Substitutions in a minibinder for 8-oxo-dGTP diphosphatase

The target is 8-oxo-dGTP diphosphatase from a Candidatus Aminicenantes bacterium.

Target sequence: MVKVVAAVIEQGGRFLLARRPEGGPYGSLWEFPGGKVEPGETPEEALQRELKEELGIEAEIKEHLLSFPFRSSHLNVDFIVYRAHLKKGHLQPHDHDELQWVKPEKLMKYALAEPDHFIAEKLQNESAHDKRDAPSDQGKGEKR

Starting binder sequence: MSEEEYDKKLAERAKKARERLNEILKKAKNPEMLSKMREQFMQVMLSVYEKAGEMTLEEFDELMEELFKQFEKLLQ

In silico complex, binder last:
Amino acid sequence: MVKVVAAVIEQGGRFLLARRPEGGPYGSLWEFPGGKVEPGETPEEALQRELKEELGIEAEIKEHLLSFPFRSSHLNVDFIVYRAHLKKGHLQPHDHDELQWVKPEKLMKYALAEPDHFIAEKLQNESAHDKRDAPSDQGKGEKR
Amino acid sequence: MSEEEYDKKLAERAKKARERLNEILKKAKNPEMLSKMREQFMQVMLSVYEKAGEMTLEEFDELMEELFKQFEKLLQ
């Protein structure tokens, strides 16, 4: 079974979303960055490699967030999702059209690729359980 | 039906289901009810995409109707 890793990169209470370039079944949709695990890699090794290739960064891979199978005509994969923290470098969108830092309550306003909805929903539910004050309506940057 | 056509139709149905969920969540009486409905919806959708190709579009529609019927009962 093909495994795909994805990173929830968190900074200042916001999560990184990346927009795919045009083309293909998920073109121009937003996703959490990641990619396929190659033979001989652990999921963590694959995620480090993908983040360096796609974003130009070294990341600290933190706790596992969720795993789930996803099956369609275009994907027959198991997703493995980790939280991550930026360690070195600054973000550069080598494989994406745009990057955005997004508050958890705004994640569902983005046009997400279908599997990424599950990740966003998990994060949104965890934010509600933190017992913090609900964020004020900010209203900016959600039109994408 | 081709696999590509099925995927497209399933994604359209999933989008409509998420829109319907959003309308129901506006009626949630408290944050705990909202979170419970959101979690249940996520678990059902995970089961759908675990079995994609094994579930007809009619079976998906029936599953969604049963789920939203349960949500309406929670709103009472």

All structures and binding effects here are computed rather than measured, so they may be mistaken.

What does E50A do to the starting binder? The modelled interaction gets stronger. Glu50, in the binder's second helix, rests against the target's Pro69, and alanine keeps that contact. A small nonpolar side chain apparently suits the proline ring better than a carboxylate with no charged partner. This mutant becomes the parent, the design on which further substitutions are made.

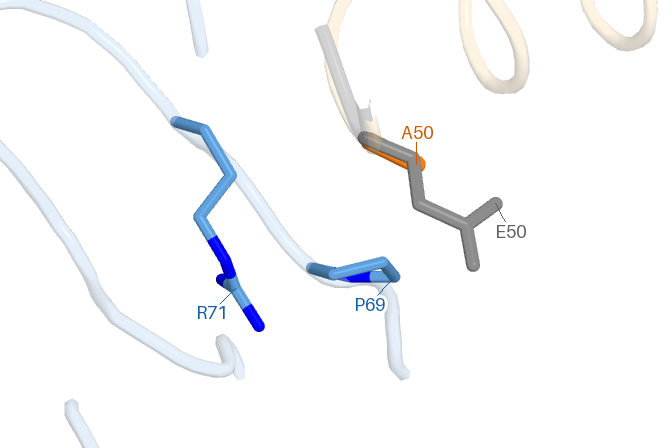
E50A beside the target's Pro69 and Arg71, with the old side chain gray, the new one orange and target residues blue. Throughout, dashed lines are the polar contacts of just the one model drawn; some don't hold up in repeat predictions, and the text doesn't count them.

How does M42L+L46I+Y49F compare with that parent? Predicted binding is stronger. All three positions lie in the second helix. Leu42 keeps methionine's contact with the target's Lys122 and trades Glu121 for Phe118, while Ile46 meets the target's Phe68 and Phe118 as leucine did. Phe49 gives up tyrosine's hydrogen bond to the target's Glu114 but retains the ring contacts and a backbone hydrogen bond with Arg71. A better fit to this aromatic patch is plausible, though no single substitution can be credited. All three are carried forward.

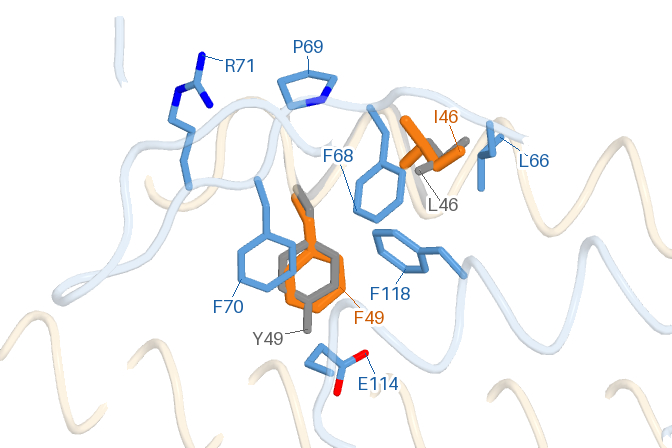
Y49F and L46I among the target's Phe68, Phe70, Glu114 and Phe118.

What comes of E3L+L21F+M33L+A52G? This mutant is superior by the score and becomes the parent. In the first helix, Leu3 lies against the target's Ser72 and Ser73, where glutamate reached only Ser73. Binder positions 21 and 52 still just graze the target, and 33 stays clear of it. The binder's Leu42 gains the target's Glu121, while its Glu4, Asp7 and Met45 each lose a contact. These small shifts do not clearly explain the gain.

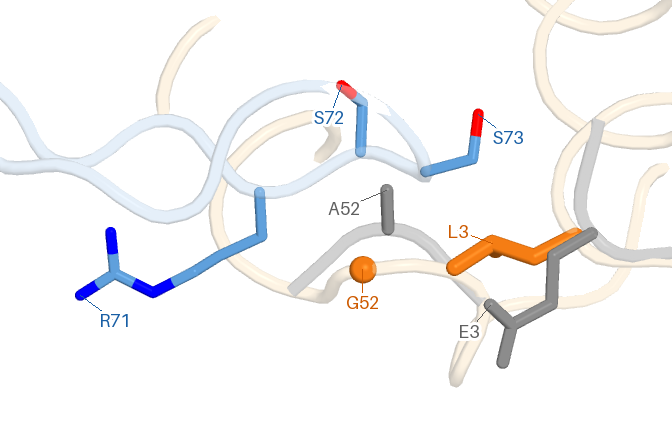
E3L and A52G near the target's Arg71, Ser72 and Ser73.

How does A11M+R18K+R38E+L42I fare? Predicted binding is much weaker, and the parent stays. The binder shifts position. Its Met11 presses on the target's Glu114, but Lys18 abandons arginine's links to Glu114 and His117 and pairs with Glu121. The binder's Glu38 swaps a salt bridge with the target's Glu121 for one with Arg132, and Ile42 loses the target's Phe118. The new charge pairs seem to be poor replacements for the old ones.

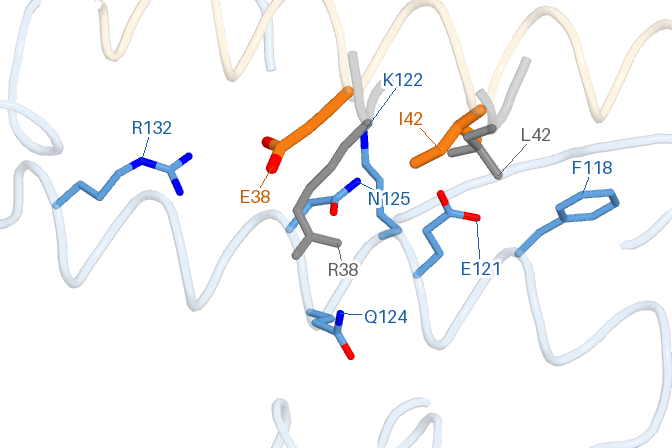
L42I and R38E with the target's Phe118, Glu121, Lys122 and Arg132.

What is the effect of D7T+F49E+A50S? By the model, this mutant is far less likely to bind, and it is dropped. No reliable bound arrangement emerges, so only the parent's contacts offer clues. There, the binder's Asp7 hydrogen-bonds to the target's Ser73, and Phe49 sits against the target's Phe70, Glu114 and Phe118. Replacing that ring with glutamate would put a negative charge beside two aromatic rings and another acid, a likely source of trouble.

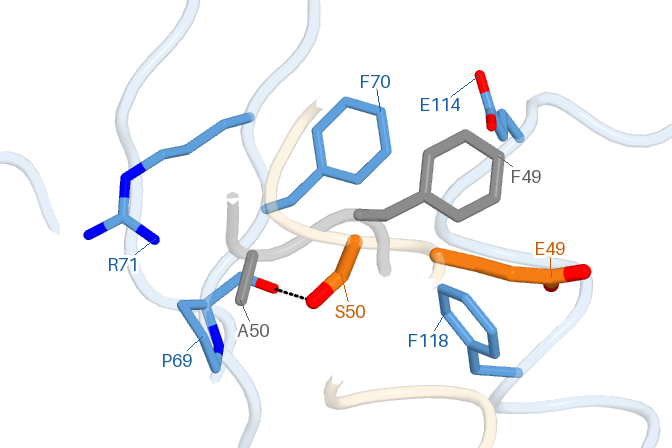
F49E and A50S with the target's Pro69, Phe70, Glu114 and Phe118.

Where does P31S+L42N+F49W+G52R stand against the parent? It is inferior by the score, despite several new contacts. The binder's Ser31 reaches the target's Arg132, Trp49 hydrogen-bonds to Glu114, and Arg52, in a loop, bonds to the backbone of Arg71. The binder's Asn42 bonds to the backbone of the target's Phe118 but leaves Lys122, which also loses its salt bridge with the binder's Glu39. The contacts single out no cause.

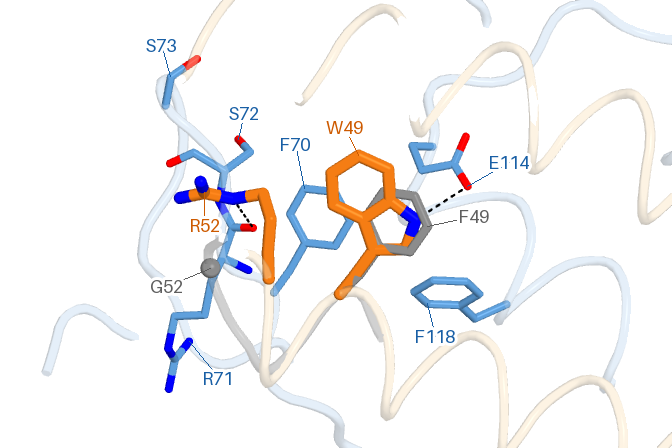
F49W and G52R near the target's Phe70, Arg71, Ser72 and Glu114.

What happens with D7V+A11R+R38E+A50L? The set is predicted to be very harmful, and the model cannot place the binder with confidence. Valine cannot make the side-chain hydrogen bonds that the binder's Asp7 offers the target's Ser73, and Glu38 would face the target's Glu121 with a like charge. Either could matter, as could the extra bulk at binder positions 11 and 50.

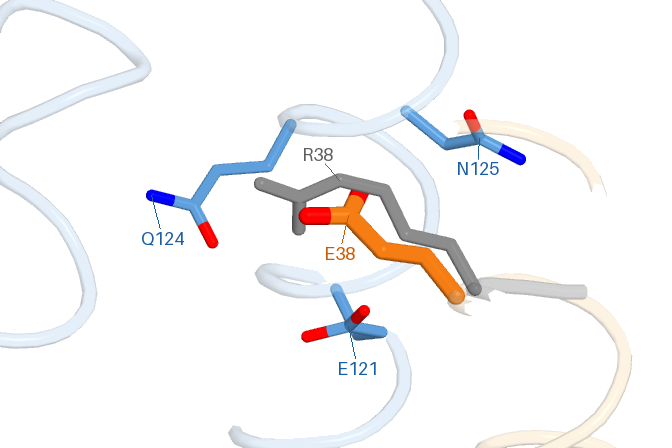
R38E laid onto the parent's pose, near the target's Glu121, Gln124 and Asn125.

What does A11Q+R18N+F21N+S35N bring? The modelled interaction gets much weaker. The binder's Gln11 gains contact with the target's Glu114, but Asn18 loses arginine's salt bridge to it and only brushes His117. Asn21 makes no lasting contact. The binder's Asn35 touches the target's His129 in place of serine's hydrogen bonds to Asn125, and Arg38 parts from the target's Glu121. Losing polar links from both helices probably outweighs the new contacts.

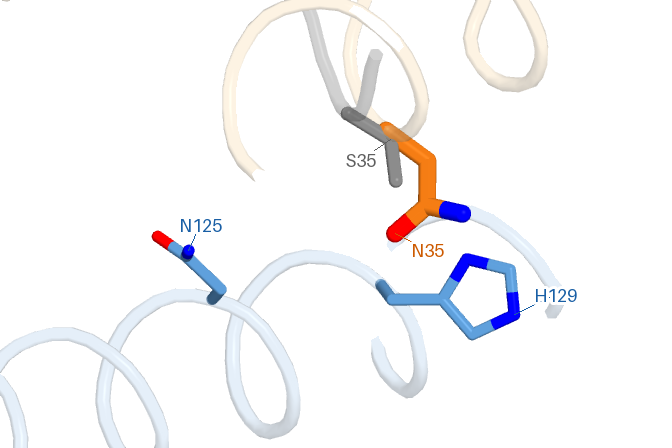
S35N beside the target's Asn125 and His129.

How does the model judge P31Q+R38Y+E39K? It finds this mutant far less likely to bind. The binder's Gln31 skims the target's Ala128 and His129. Tyr38 still touches the target's Asn125 but cannot form arginine's salt bridge with Glu121, and Lys39 loses glutamate's pairing with the target's Lys122. The binder's Arg18 picks up the target's Glu121, yet the second helix now seems poorly matched to the charges opposite it.

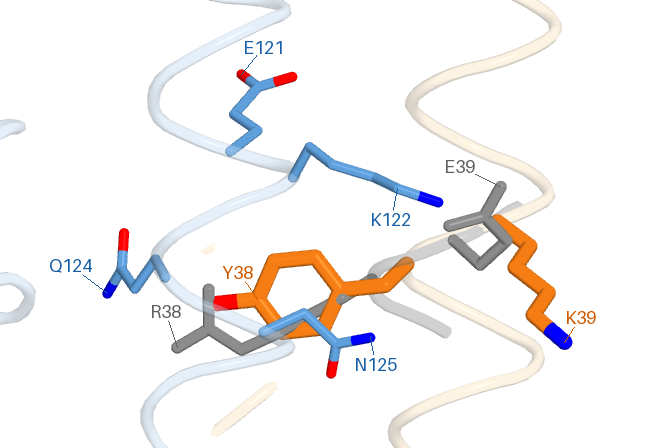
R38Y and E39K with the target's Glu121, Lys122 and Asn125.

What follows from E32Y+L42N+F49Y? Together they are predicted to be harmless but no help, so the parent stays. The binder's Tyr32 grazes the target's Arg132, and Tyr49 restores the hydrogen bond to Glu114. Asn42 again bonds to the backbone of the target's Phe118, while both it and the binder's Glu39 lose the target's Lys122. Gains and losses may cancel, but a polar residue at binder position 42 is evidently tolerable in this setting.

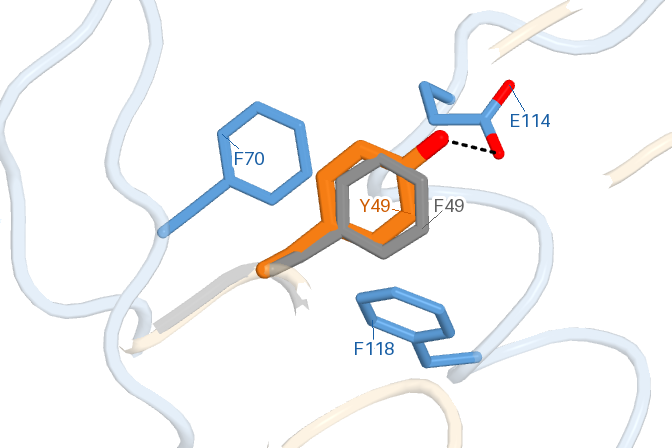
F49Y with the target's Phe70, Glu114 and Phe118.

How does K16I+K36E+I46K+F49Y perform? Predicted binding is far weaker. Binder positions 16 and 36 have no lasting target contact before or after, and Tyr49 adds its hydrogen bond to the target's Glu114. Lys46 takes isoleucine's place against the target's Phe68 and Phe118, while the binder's Ser35 and Glu39 each lose a polar link. Since tyrosine was tolerated in the previous mutant, the lysine's charge on a hydrophobic patch is the likelier suspect.

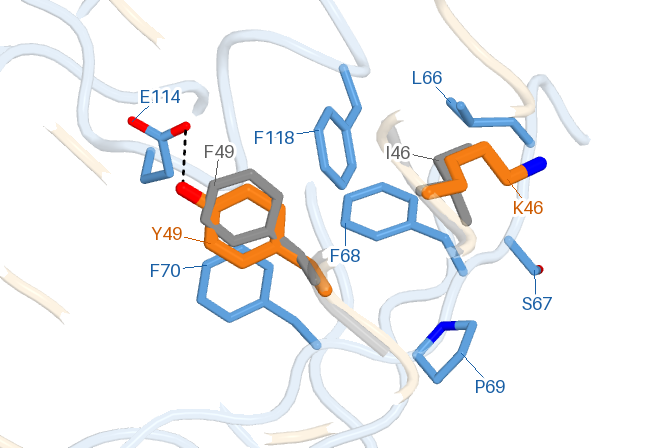
F49Y and I46K among the target's Phe68, Phe70, Glu114 and Phe118.

What does D7N+R18Q+S35K+E39R do? This mutant is greatly inferior by the score, with no dependable model of the complex. In the parent, these binder positions make polar links to the target's Ser73, Glu114, Asn125 and Lys122, respectively. Gln18 cannot form a salt bridge, and Arg39 would meet the target's Lys122 with a like charge, but the blame cannot be divided among the four.

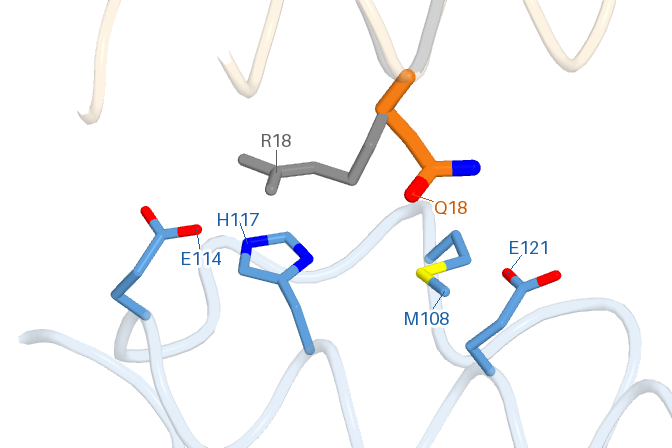
R18Q laid onto the parent's pose, near the target's Glu114, His117 and Glu121.

What about R18M alone? The modelled interaction gets weaker. From the binder's first helix, Arg18 forms a salt bridge with the target's Glu114 and a hydrogen bond with His117, whereas methionine merely brushes Glu121. The binder's Ser35 and Arg38 also lose their polar links to the target's Asn125 and Glu121. This suggests that Arg18 both grips the target and steadies contacts some distance away.

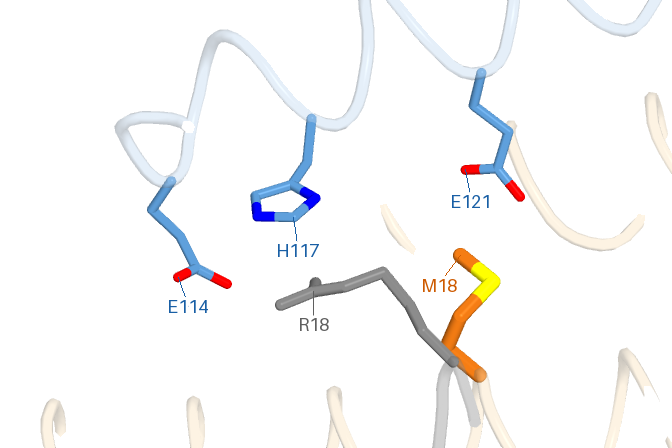
R18M with the target's Glu114, His117 and Glu121.

How does L42F fare by itself? It is predicted to be harmful. The ring keeps leucine's contacts with the target's Phe118, Glu121 and Lys122 and adds Leu66. However, the binder's Ser35 loses its hydrogen bonds to the target's Asn125, and the target's Glu121 switches from the binder's Arg38 to its Arg18. The extra bulk may nudge the second helix away from its polar partners.

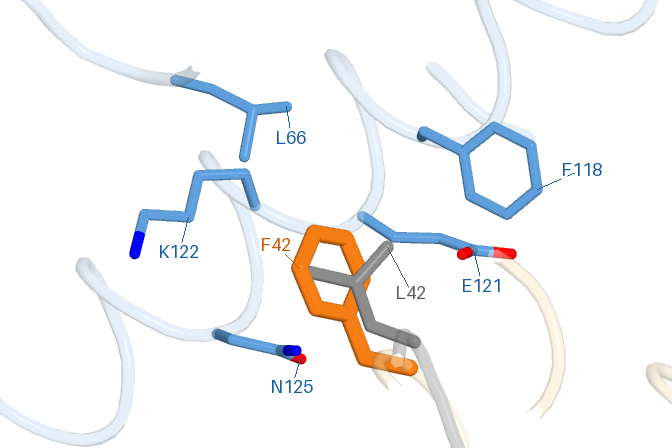
L42F among the target's Leu66, Phe118, Glu121 and Lys122.

What changes with E39D? Predicted binding is about the same, and the parent is kept. Aspartate, one carbon shorter, loses the salt bridge from the binder's Glu39 to the target's Lys122 and only grazes Asn125. That bridge therefore appears to contribute little, as is common for charge pairs exposed to water.

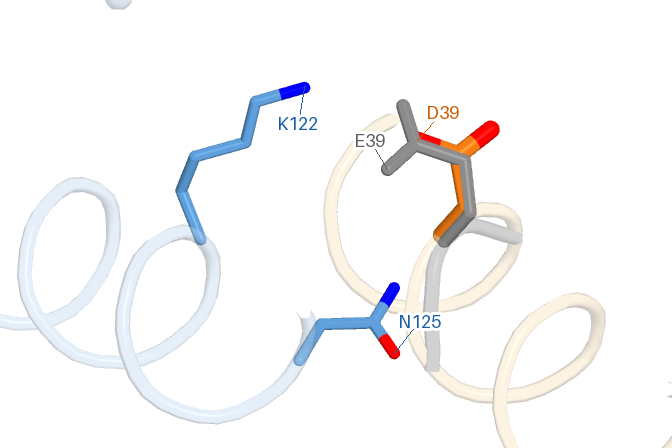
E39D near the target's Lys122 and Asn125.

How does L3Q+L42A+F49W measure up? By the model, it is less likely to bind. The binder's Gln3 keeps the target's Ser73 but loses Ser72, and Ala42 gives up the target's Phe118 and Lys122, scarcely reaching Glu121. Trp49 keeps the ring contacts and adds a hydrogen bond to the target's Glu114. Thinner packing at binder positions 3 and 42 may be responsible, though tryptophan could share the blame.

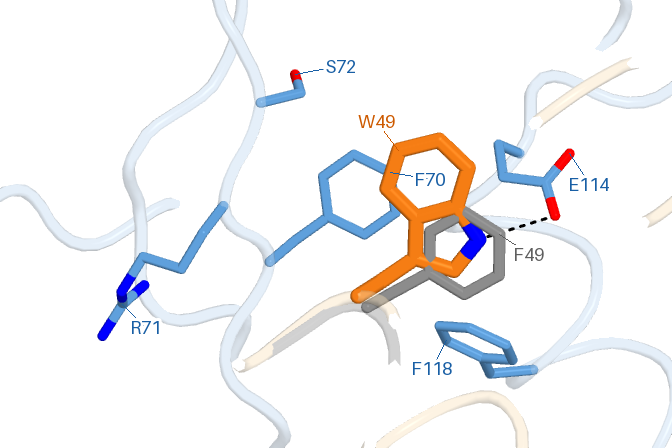
F49W with the target's Phe70, Arg71, Glu114 and Phe118.

What results from S35H+I46F+F49Y+L63I? Predicted binding is much weaker. The binder's His35 keeps one hydrogen bond to the target's Asn125 and touches His129, Phe46 extends to the target's Leu66, and Tyr49 bonds to Glu114. Ile63, in the binder's third helix, remains away from the target. New polar links form elsewhere, but the binder's Arg38 and Leu42 both lose the target's Glu121. Larger side chains may unseat the second helix, although the contacts do not account for so large a drop.

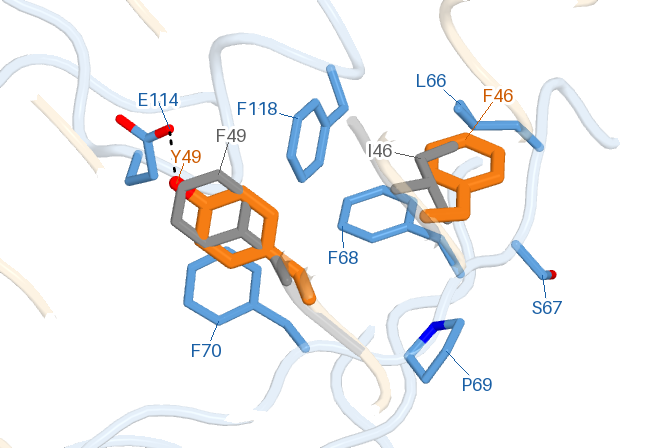
F49Y and I46F among the target's Leu66, Phe68, Phe70 and Phe118.

The best design overall combines E50A, M42L+L46I+Y49F and E3L+L21F+M33L+A52G. It is far superior to the starting binder by the score, and its interface is predicted with confidence.

Final binder sequence: MSLEEYDKKLAERAKKARERFNEILKKAKNPELLSKMREQFLQVMISVFAKGGEMTLEEFDELMEELFKQFEKLLQ

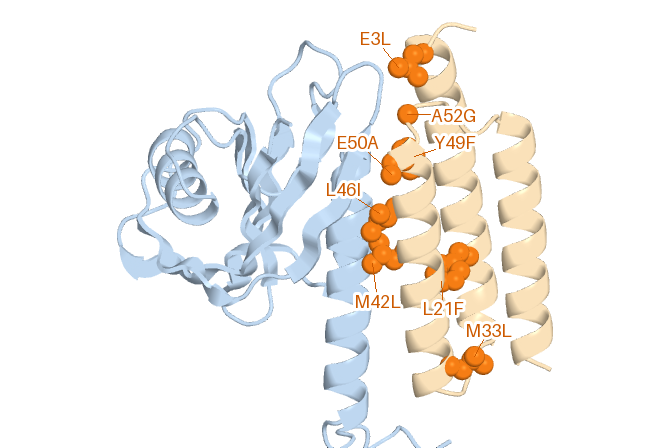
The whole final complex, with the target pale blue, the binder pale orange and side chains that differ from the start as orange spheres.

For this target, the predictions favor a hydrophobic strip on the binder's second helix, facing the target's Phe68, Pro69, Phe70 and Phe118. That means leucine at binder position 42, isoleucine at 46, phenylalanine at 49 and a small alanine at 50. Tyrosine at 49, and even asparagine at 42, can be tolerated when combined with E32Y. Phenylalanine at 42 is disfavored on its own, and mutants with a charge at 46 or 49 fare very poorly in the model.

Around that strip, the predictions favor keeping the binder's Arg18 against the target's Glu114 and His117, the polar link best supported by a single substitution. They also favor the binder's Asp7 at the target's Ser73, Ser35 at Asn125 and Arg38 at Glu121, though these were changed only in groups. Binder position 39 accepts either acid, and Leu3 covers the target's Ser72 and Ser73. The modelled results argue against reversing charges opposite the target's Glu121 and Lys122, and against adding bulk for new contacts at the expense of existing polar links.